# Fitting a nanobody to a Streptomyces UBP-type domain

A tryptophan sits in a loop of our target, with strand tyrosines on one hand and an arginine and a patch of acidic residues on the other. The target is a UBP-type domain-containing protein from Streptomyces, and the binder is a nanobody of 124 residues. Every structure and binding effect here is a computed estimate that only experiments could confirm.

Our target sequence: MTSPHGIDPAVPPSGTGCVECDAGGGWWFHLRRCAQCGHIGCCDDSPGKHATAHARDSGHPVIRSFEPGEAWFYDYETSEGYASGPPLAPPESHPVDQPTPGPAGRVPADWADRLG

Our starting nanobody: QVQLVESGGGLVQPGGSLRLSCAASGFRLLYYQVAWFRQAPGKEREGVSWLLSFISKTTYVDSVKDRFTISRHNANNTVYLQMNMLKPEDTAIYYCAATKGYLFELEEEDMDYWGQGTQVTVSS

Co-folded model of the target and the binder:
Amino acid sequence: MTSPHGIDPAVPPSGTGCVECDAGGGWWFHLRRCAQCGHIGCCDDSPGKHATAHARDSGHPVIRSFEPGEAWFYDYETSEGYASGPPLAPPESHPVDQPTPGPAGRVPADWADRLG
Amino acid sequence: QVQLVESGGGLVQPGGSLRLSCAASGFRLLYYQVAWFRQAPGKEREGVSWLLSFISKTTYVDSVKDRFTISRHNANNTVYLQMNMLKPEDTAIYYCAATKGYLFELEEEDMDYWGQGTQVTVSS
Repeated sequence: MTSPHGIDPAVPPSGTGCVECDAGGGWWFHLRRCAQCGHIGCCDDSPGKHATAHARDSGHPVIRSFEPGEAWFYDYETSEGYASGPPLAPPESHPVDQPTPGPAGRVPADWADRLG
Repeated sequence: QVQLVESGGGLVQPGGSLRLSCAASGFRLLYYQVAWFRQAPGKEREGVSWLLSFISKTTYVDSVKDRFTISRHNANNTVYLQMNMLKPEDTAIYYCAATKGYLFELEEEDMDYWGQGTQVTVSS
């Protein structure tokens, strides 16, 4: 798949954790990668919902899952999902041994009750 | 050991409301995509509403949009279908189903687990 809109396969991820959560001391359930600029943000079940905020604020509508073993993309502009897409610059996911939810030390004991 | 159990069906007048529950045991629904299907007498089973947990998105077939609301309650491992403004054509057996697949359209054949069904009858 070419990069006609919202995907730049050459751009690596910003890191292995949610940018905003790391800066502000928050925690995440799952991680998403902006397919255009590589921003890593937390999913909509997470308290911060930073991947959605990034898509809104940056105008970059396409994300890929950053979870191990997942290859799906989602386009916030069209509200359409795709089971796969072009390979993106490695790493393709956070490390398999990284905690989910994460990061270690910031996740409340009752985190499952706080999703949503 | 893995089970989905629907409850909350019954007889209701047109315009009334029911809330269906789908309680899971043996696994955590927060890791699954969940769908409600229904089968009216003499008809094929059809999708009604689905919760795509991995993108936190809810979807509805057009005929129930704005009347039905799907939601997940992680603390009790249960998915609900709130059904408002019920019509006679909503009469059916309602089934809860779940899959771990990362699919954006949930078809009957994609489901890993099914409940037994609960009857909803809108009086005629």

Residues are numbered sequentially along each chain, without an antibody numbering scheme. That tryptophan is the target's Trp72, and the binder meets it with Phe54 and Ile55 from CDR2 and Tyr102 and Phe104 from CDR3. From CDR1, Leu30 and Tyr31 rest on the target's Phe29, while the binder's framework Arg72 forms a salt bridge with the target's Asp45. Each candidate is made from the best design so far and compared with it.

## 1. Phe54→Ser + Tyr102→Trp

In CDR2, Phe54 lies against the target's Trp72 and hydrogen-bonds through its backbone to Arg32. In CDR3, Tyr102 touches the target's Trp72 and Glu70, and hydrogen-bonds to the latter. We shrink the first and enlarge the second.

The candidate is a poorer predicted binder, and we keep the starting design. Its placement is too uncertain for us to read contacts. Serine may leave the tryptophan uncovered, or the added bulk may not fit, but we cannot separate the two.

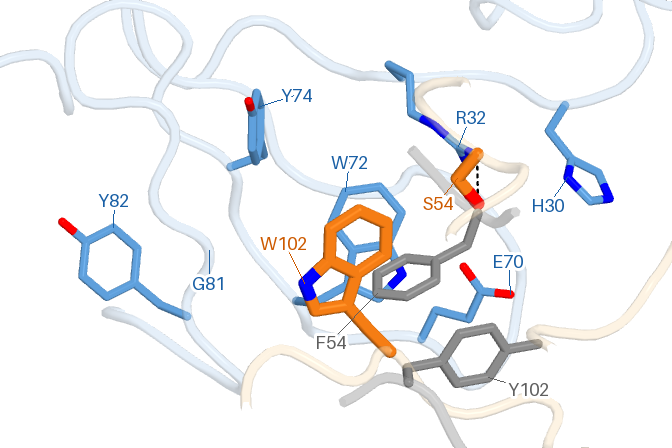
Phe54→Ser + Tyr102→Trp near the target's Arg32, Glu70 and Trp72, with old side chains in gray, new ones in orange and target residues in blue. Each close-up shows one of several predicted models, with close polar atoms joined by dashes; the description keeps to bonds found in a majority of the models.

## 2. Phe54→Trp

Now Phe54 alone changes, trading the ring that rests on the target's Trp72 for a larger double ring.

This is a far poorer predicted binder, so phenylalanine stays. No reliable arrangement of the complex emerges. Being aromatic is evidently not enough, and the space beside the target's Trp72 and Arg32 may be too tight for an indole.

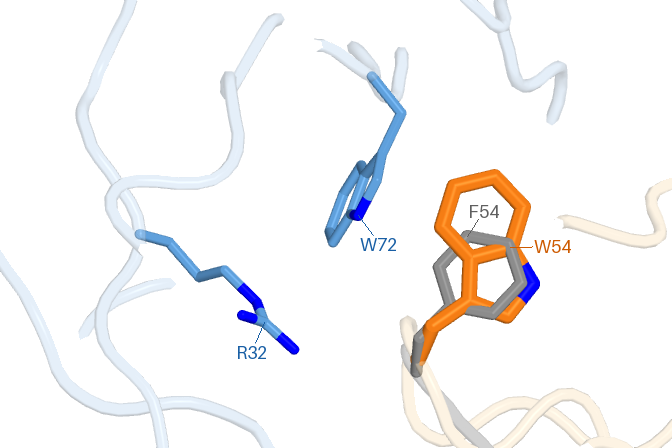
Phe54→Trp beside the target's Arg32 and Trp72.

## 3. Ile55→Val

Next door in CDR2, Ile55 spans the target's Trp72 and Tyr74. Valine keeps its branched shape but is one carbon shorter.

We get a poorer predicted binder and retain isoleucine. Valine still meets the target's Tyr74 but no longer reaches Trp72, which suggests that the extra carbon helps bridge the rings.

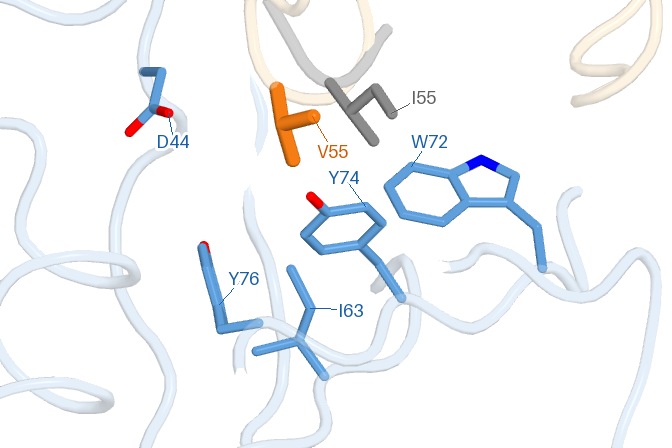
Ile55→Val with the target's Ile63, Trp72 and Tyr74.

## 4. Ser56→Glu + Tyr102→Phe

Ser56, in CDR2, hydrogen-bonds to the target's Asp45, and here it becomes longer and negatively charged. Tyr102 gives up the hydroxyl with which it can bond to the target's Glu70.

The result is a far better predicted binder, and both mutations go forward. Glu56 forms a salt bridge with the target's Arg32 and lies along Cys43, Asp44 and Asp45. Phe102 loses the hydrogen bond but remains against Glu70 and Trp72. The salt bridge may outweigh the repulsion from the nearby aspartates, although the gain belongs to the pair of mutations.

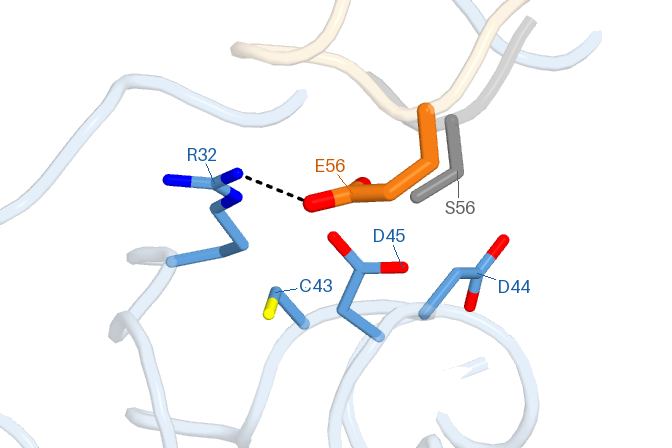
Ser56→Glu among the target's Arg32, Cys43, Asp44 and Asp45.

## 5. Leu106→Ile

Leu106 lies in CDR3 and has no lasting contact with the target. Isoleucine moves its branch point closer to the backbone.

This candidate is a better predicted binder and becomes the best design so far. Ile106 also stays clear of the target, but the binder's Phe104 now reaches the target's Tyr74. The effect may be indirect, through the way CDR3 settles.

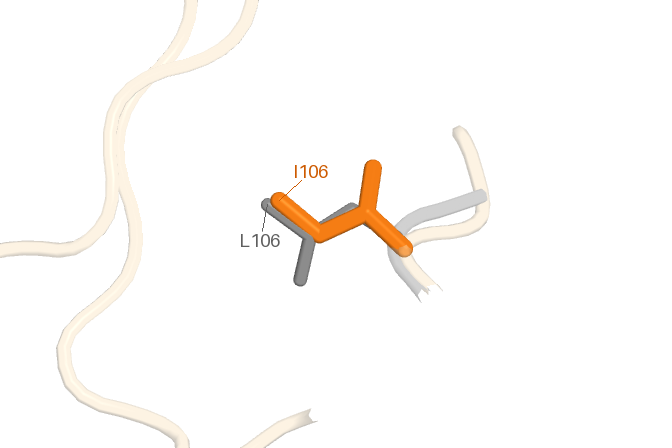
Leu106→Ile, with no target residue near enough to be drawn.

## 6. Ile55→Met + Glu56→Gln

Ile55, against the target's Trp72 and Tyr74, becomes a flexible, unbranched methionine. Glu56, paired with the target's Arg32, keeps its size but loses its charge.

Together they make a far poorer predicted binder, and neither is kept. The model cannot place it with confidence. Glutamine cannot form a salt bridge and methionine may fit the rings less well, so either could be responsible.

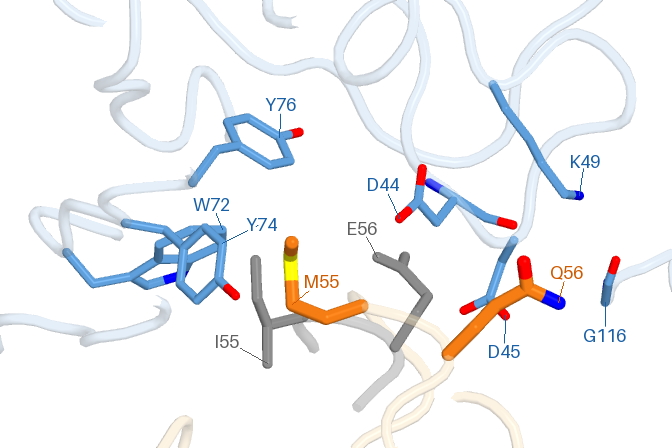
Ile55→Met + Glu56→Gln near the target's Asp44, Asp45, Trp72 and Tyr74.

## 7. Lys100→Glu

Lys100 is another CDR3 residue with no persistent hold on the target. We reverse its charge.

The reversal gives a better predicted binder, and we carry it forward. Glu100 makes no steady contact either, so contacts do not explain the gain. A change in loop conformation or longer-range electrostatics is possible.

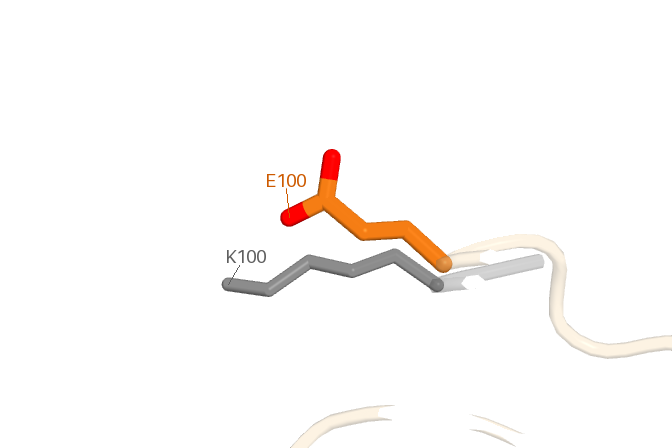
Lys100→Glu, with no target residue within drawing range.

## 8. Leu30→Val

In the best design so far, Leu30 of CDR1 leans on the target's Phe29. Valine offers a shorter hydrophobic side chain.

It is a poorer predicted binder, and leucine remains. Val30 touches the target's Phe29 and also Leu115, while the binder's framework Asn74 shifts its hydrogen bond from the backbone of the target's Ala112 to that of Leu115. Perhaps the shorter residue draws this edge of the interface into a less favorable position.

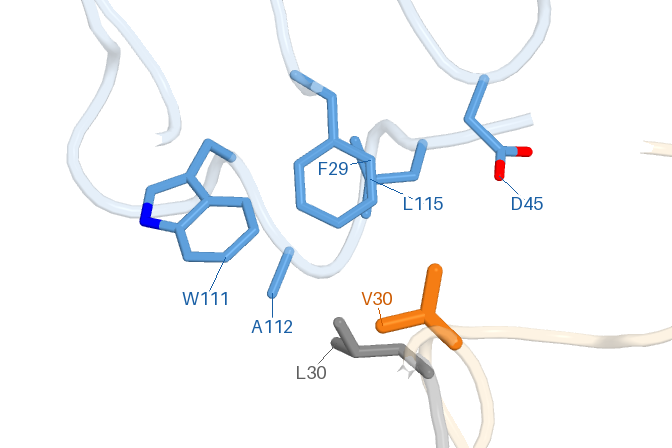
Leu30→Val with the target's Phe29, Ala112 and Leu115.

## 9. Ser53→Tyr

Ser53, in CDR2, only grazes the target's Asp45. Tyrosine puts a large ring in its place.

Here we have a far poorer predicted binder, which we set aside. Tyr53 merely brushes the target's His30 and Asp45. The binder's Lys57 and Phe104 both leave the target's Tyr74, and Lys57 bonds to the backbone of Ser79. The bulk seems to disturb its neighbors while gaining little of its own.

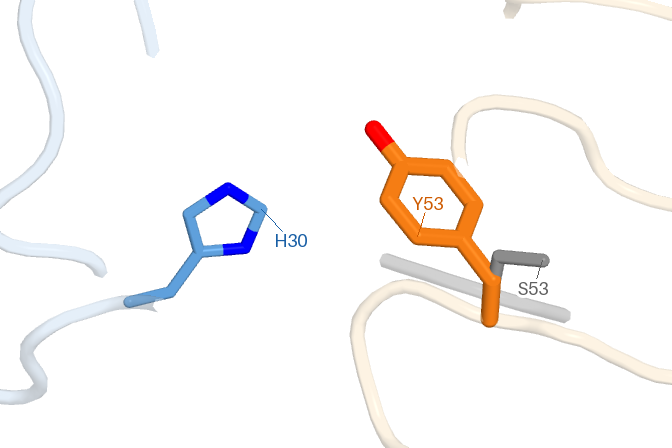
Ser53→Tyr near the target's His30.

## 10. Phe54→Leu

We return to Phe54, with its ring on the target's Trp72 and its backbone bonded to Arg32. Leucine is hydrophobic too, but smaller and not flat.

The candidate is a far poorer predicted binder, so we keep Phe54. Leucine preserves both interactions, yet other contacts shift. The binder's Phe102 moves from the target's Glu70 toward Tyr82 and Ala83, Tyr31 loses the target's Phe29, and Leu30 picks up Leu115. Since tryptophan also fares badly, this position probably depends on both the size and the shape of a phenyl ring.

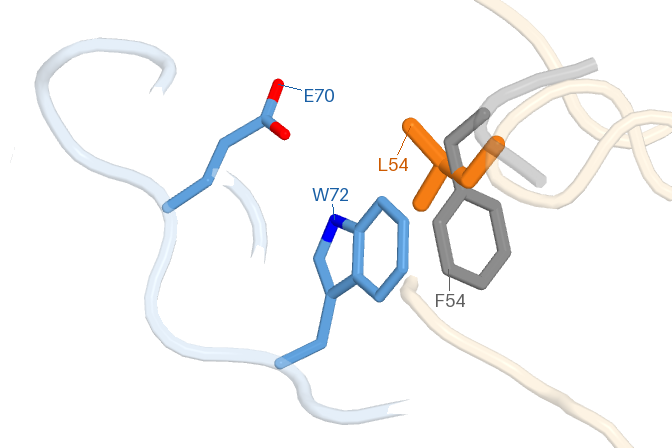
Phe54→Leu beside the target's Glu70 and Trp72.

## 11. Ile55→Val + Phe104→Tyr

Ile55 and the CDR3 residue Phe104 share the target's Trp72 and Tyr74, and Phe104 also covers Gly81 and Tyr82. We shorten the isoleucine and add a hydroxyl to the phenylalanine.

This pair yields a far poorer predicted binder and is dropped. There is no dependable model of its contacts. Valine was already unfavorable in an earlier background, so we cannot tell how much the hydroxyl contributes.

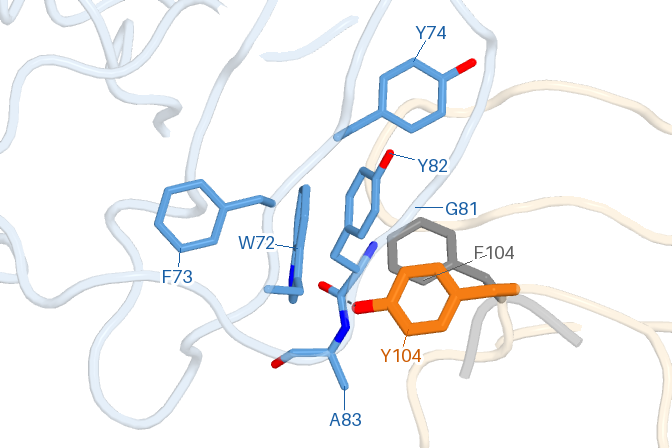
Phe104→Tyr with the target's Trp72, Tyr74, Gly81 and Tyr82.

## 12. Glu56→Lys

Glu56 pairs with the target's Arg32 but sits close to the like charges of Asp44 and Asp45. Lysine presents the opposite charge to this mixed patch.

It is a far poorer predicted binder, and glutamate stays. Lys56 touches the target's Asp44 and Gly116 and hydrogen-bonds to their backbones, but it loses the salt bridge and approaches the positive Lys49. The binder's Lys57 also gains a bond to the backbone of the target's Ser79. Pairing with the arginine appears to matter more than complementing the aspartates.

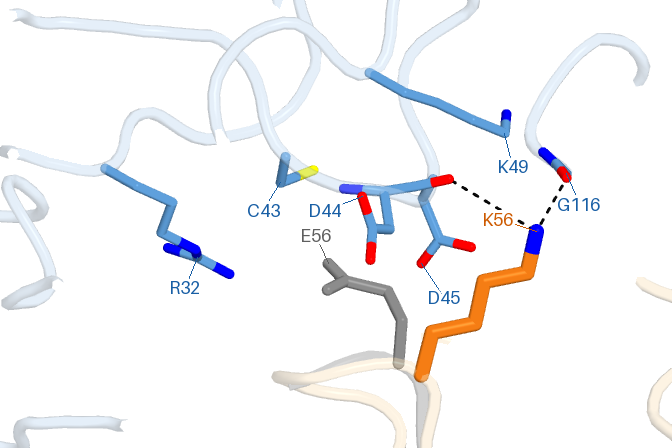
Glu56→Lys among the target's Arg32, Asp44, Asp45, Lys49 and Gly116.

## 13. Glu56→Tyr + Phe104→Leu

Glu56, the partner of the target's Arg32, becomes a neutral aromatic residue. Phe104, spread over the target's Trp72, Tyr74, Gly81 and Tyr82, becomes aliphatic.

The outcome is a far poorer predicted binder, and we adopt neither mutation. How it would sit on the target is unresolved. Removing both a charge pair and a flat packing surface could explain this, though we cannot apportion the loss.

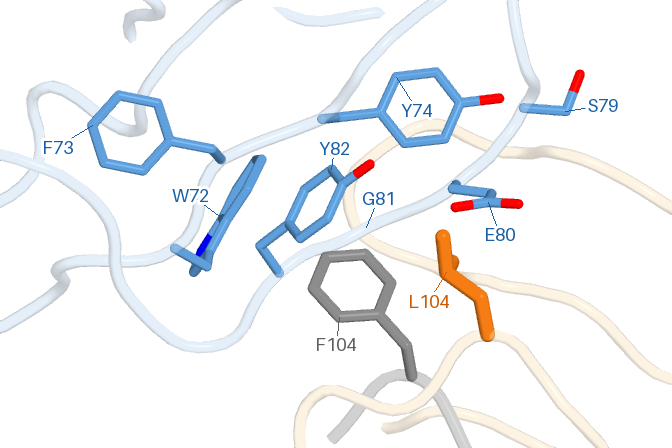
Phe104→Leu near the target's Trp72, Tyr74, Gly81 and Tyr82.

## 14. Phe102→Ile

Phe102 rests against the target's Glu70 and Trp72. Isoleucine replaces its ring with a branched hydrocarbon.

This is about as good a predicted binder as the best design so far, which keeps its phenylalanine. Ile102 touches the same target residues. Hydrophobic contact seems sufficient here, with no particular need for a ring.

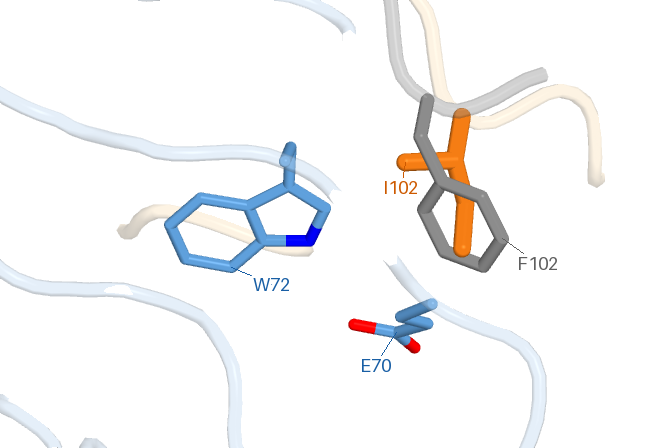
Phe102→Ile against the target's Glu70 and Trp72.

## 15. Ile55→Phe

Ile55 touches the aromatic Trp72 and Tyr74 of the target, and this mutation gives it a ring of its own.

We obtain a far poorer predicted binder and stay with isoleucine. The complex has no trustworthy geometry to inspect. A rigid ring may simply be too broad for the space that isoleucine fills.

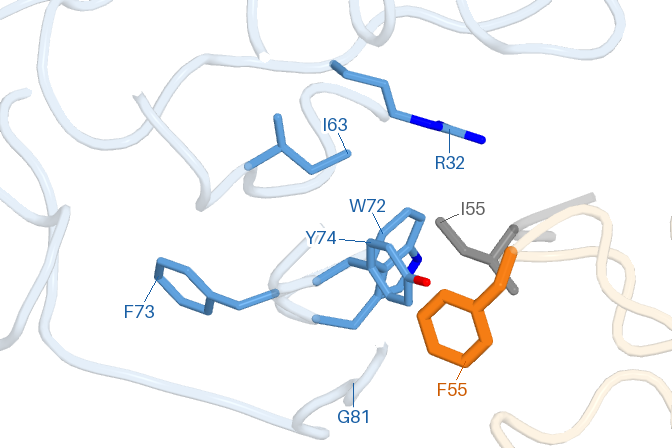
Ile55→Phe with the target's Ile63, Trp72 and Tyr74.

## 16. Ile55→Met

This time methionine replaces Ile55 against the target's Trp72 and Tyr74 with Glu56 left in place.

On its own, it makes a far poorer predicted binder and is not kept. Met55 reaches both rings, and the binder's Lys57 gains a hydrogen bond to the target's Tyr74, but Phe104 loses contact with that tyrosine. A flexible chain may support the surrounding packing less well. Methionine could therefore account for the loss in candidate 6, leaving the effect of glutamine unknown.

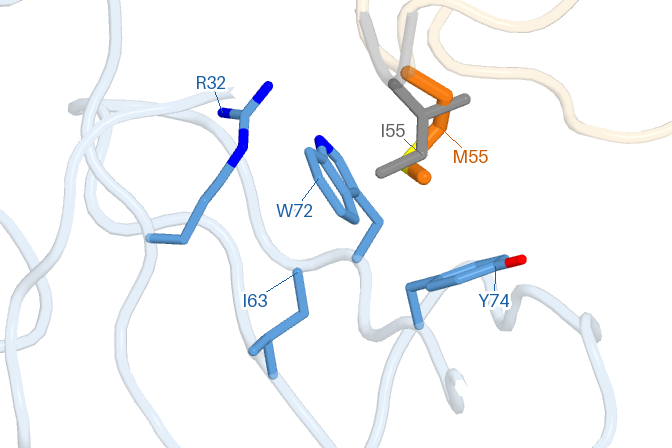
Ile55→Met beside the target's Ile63, Trp72 and Tyr74.

## 17. Ile55→Leu

Leucine has the same atoms as Ile55 but branches farther from the backbone, changing the shape presented to the target's Trp72 and Tyr74.

The candidate is a poorer predicted binder, so Ile55 remains. Leu55 touches both rings and the binder's Leu30 gains the target's Leu115, but Phe104 again loses the target's Tyr74. Taken with valine, this suggests that length and branching both count.

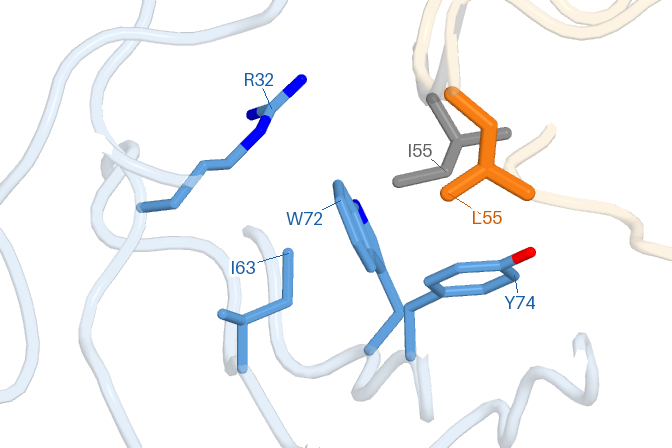
Ile55→Leu next to the target's Ile63, Trp72 and Tyr74.

## 18. Phe104→Tyr

Phe104 covers the target's Trp72, Tyr74, Gly81 and Tyr82. Here the added hydroxyl is the only change.

This is a far poorer predicted binder, and phenylalanine is retained. Tyr104 hydrogen-bonds to the backbone of the target's Phe73 and Tyr82 and still lies on Gly81 and Tyr82, but leaves Trp72 and Tyr74. Elsewhere, the binder's Asn74 loses its bond to the target's Ala112, while the binder's Lys57 and Ala75 gain contacts with Ser79 and Asp113, respectively. Satisfying the hydroxyl seems to pull the ring from more valuable packing.

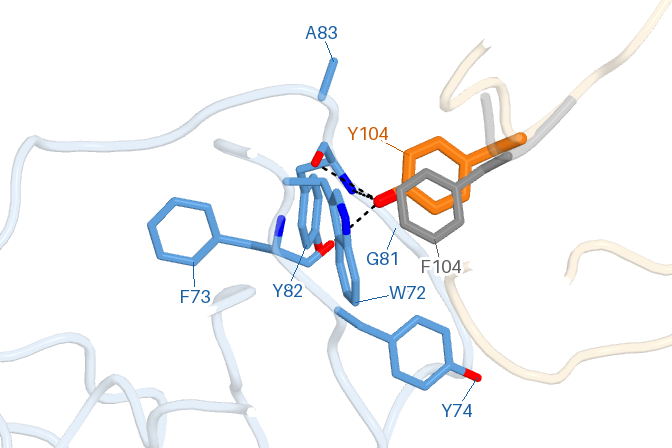
Phe104→Tyr among the target's Trp72, Phe73, Tyr74, Gly81 and Tyr82.

## 19. Ile55→Trp

Tryptophan, the largest side chain, takes the place of Ile55 against the target's Trp72 and Tyr74.

It gives a far poorer predicted binder, and isoleucine stays. The model finds no convincing way to seat it. As with phenylalanine, crowding is a plausible cause.

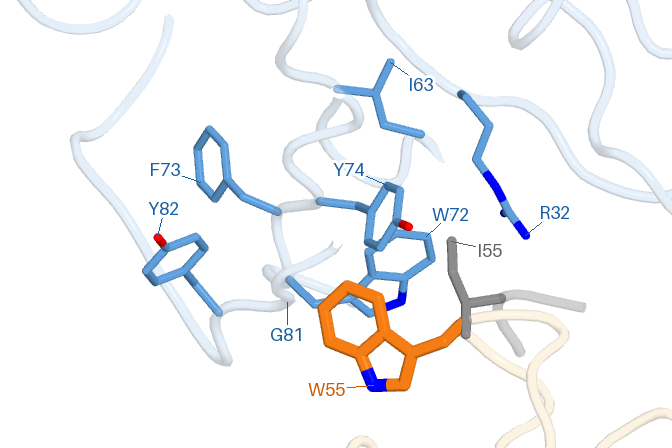
Ile55→Trp near the target's Arg32, Ile63, Trp72 and Tyr74.

## What this target wants from a binder

The best design overall carries Ser56→Glu + Lys100→Glu + Tyr102→Phe + Leu106→Ile. It is a far better predicted binder than the starting nanobody, and its interface is modelled with confidence.

Its sequence: QVQLVESGGGLVQPGGSLRLSCAASGFRLLYYQVAWFRQAPGKEREGVSWLLSFIEKTTYVDSVKDRFTISRHNANNTVYLQMNMLKPEDTAIYYCAATEGFLFEIEEEDMDYWGQGTQVTVSS

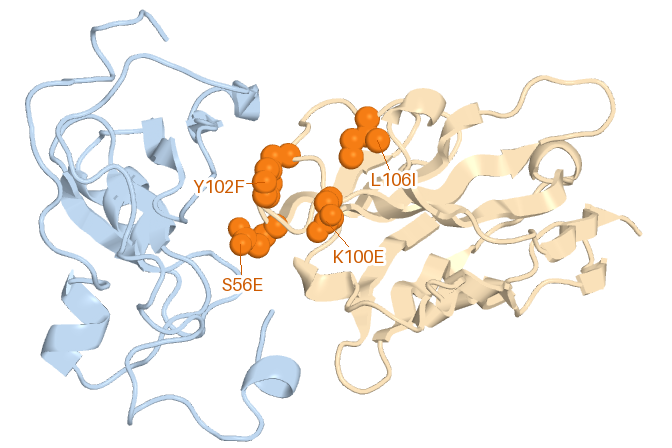
The whole final complex, with the target in pale blue, the binder in pale orange and the side chains that differ from the start as orange spheres.

The predictions favor a closely fitted hydrophobic cluster around the target's Trp72 and Tyr74. On the binder, that means phenylalanine at 54, isoleucine at 55 and phenylalanine at 104. Position 102 is more forgiving, accepting either phenylalanine or isoleucine. Beside the cluster, they favor glutamate at 56, which reaches the target's Arg32 despite the neighboring aspartates.

Around the edge, the favored design keeps Leu30 and Tyr31 on the target's Phe29 and Lys57 on the target's Tyr74. Its framework Arg72 pairs with the target's Asp45, and its Asn74 bonds to the backbone of the target's Ala112. The binder's Glu100 and Ile106 improve predicted binding without steady target contacts, so residues outside the interface deserve attention too.

The predictions argue against shortening binder position 30, placing a bulky ring at 53, resizing 54 or reshaping 55. They also disfavor a positive charge at 56 and a hydroxyl at 104, where new hydrogen bonds do not appear to repay the loss of the salt bridge or the aromatic packing.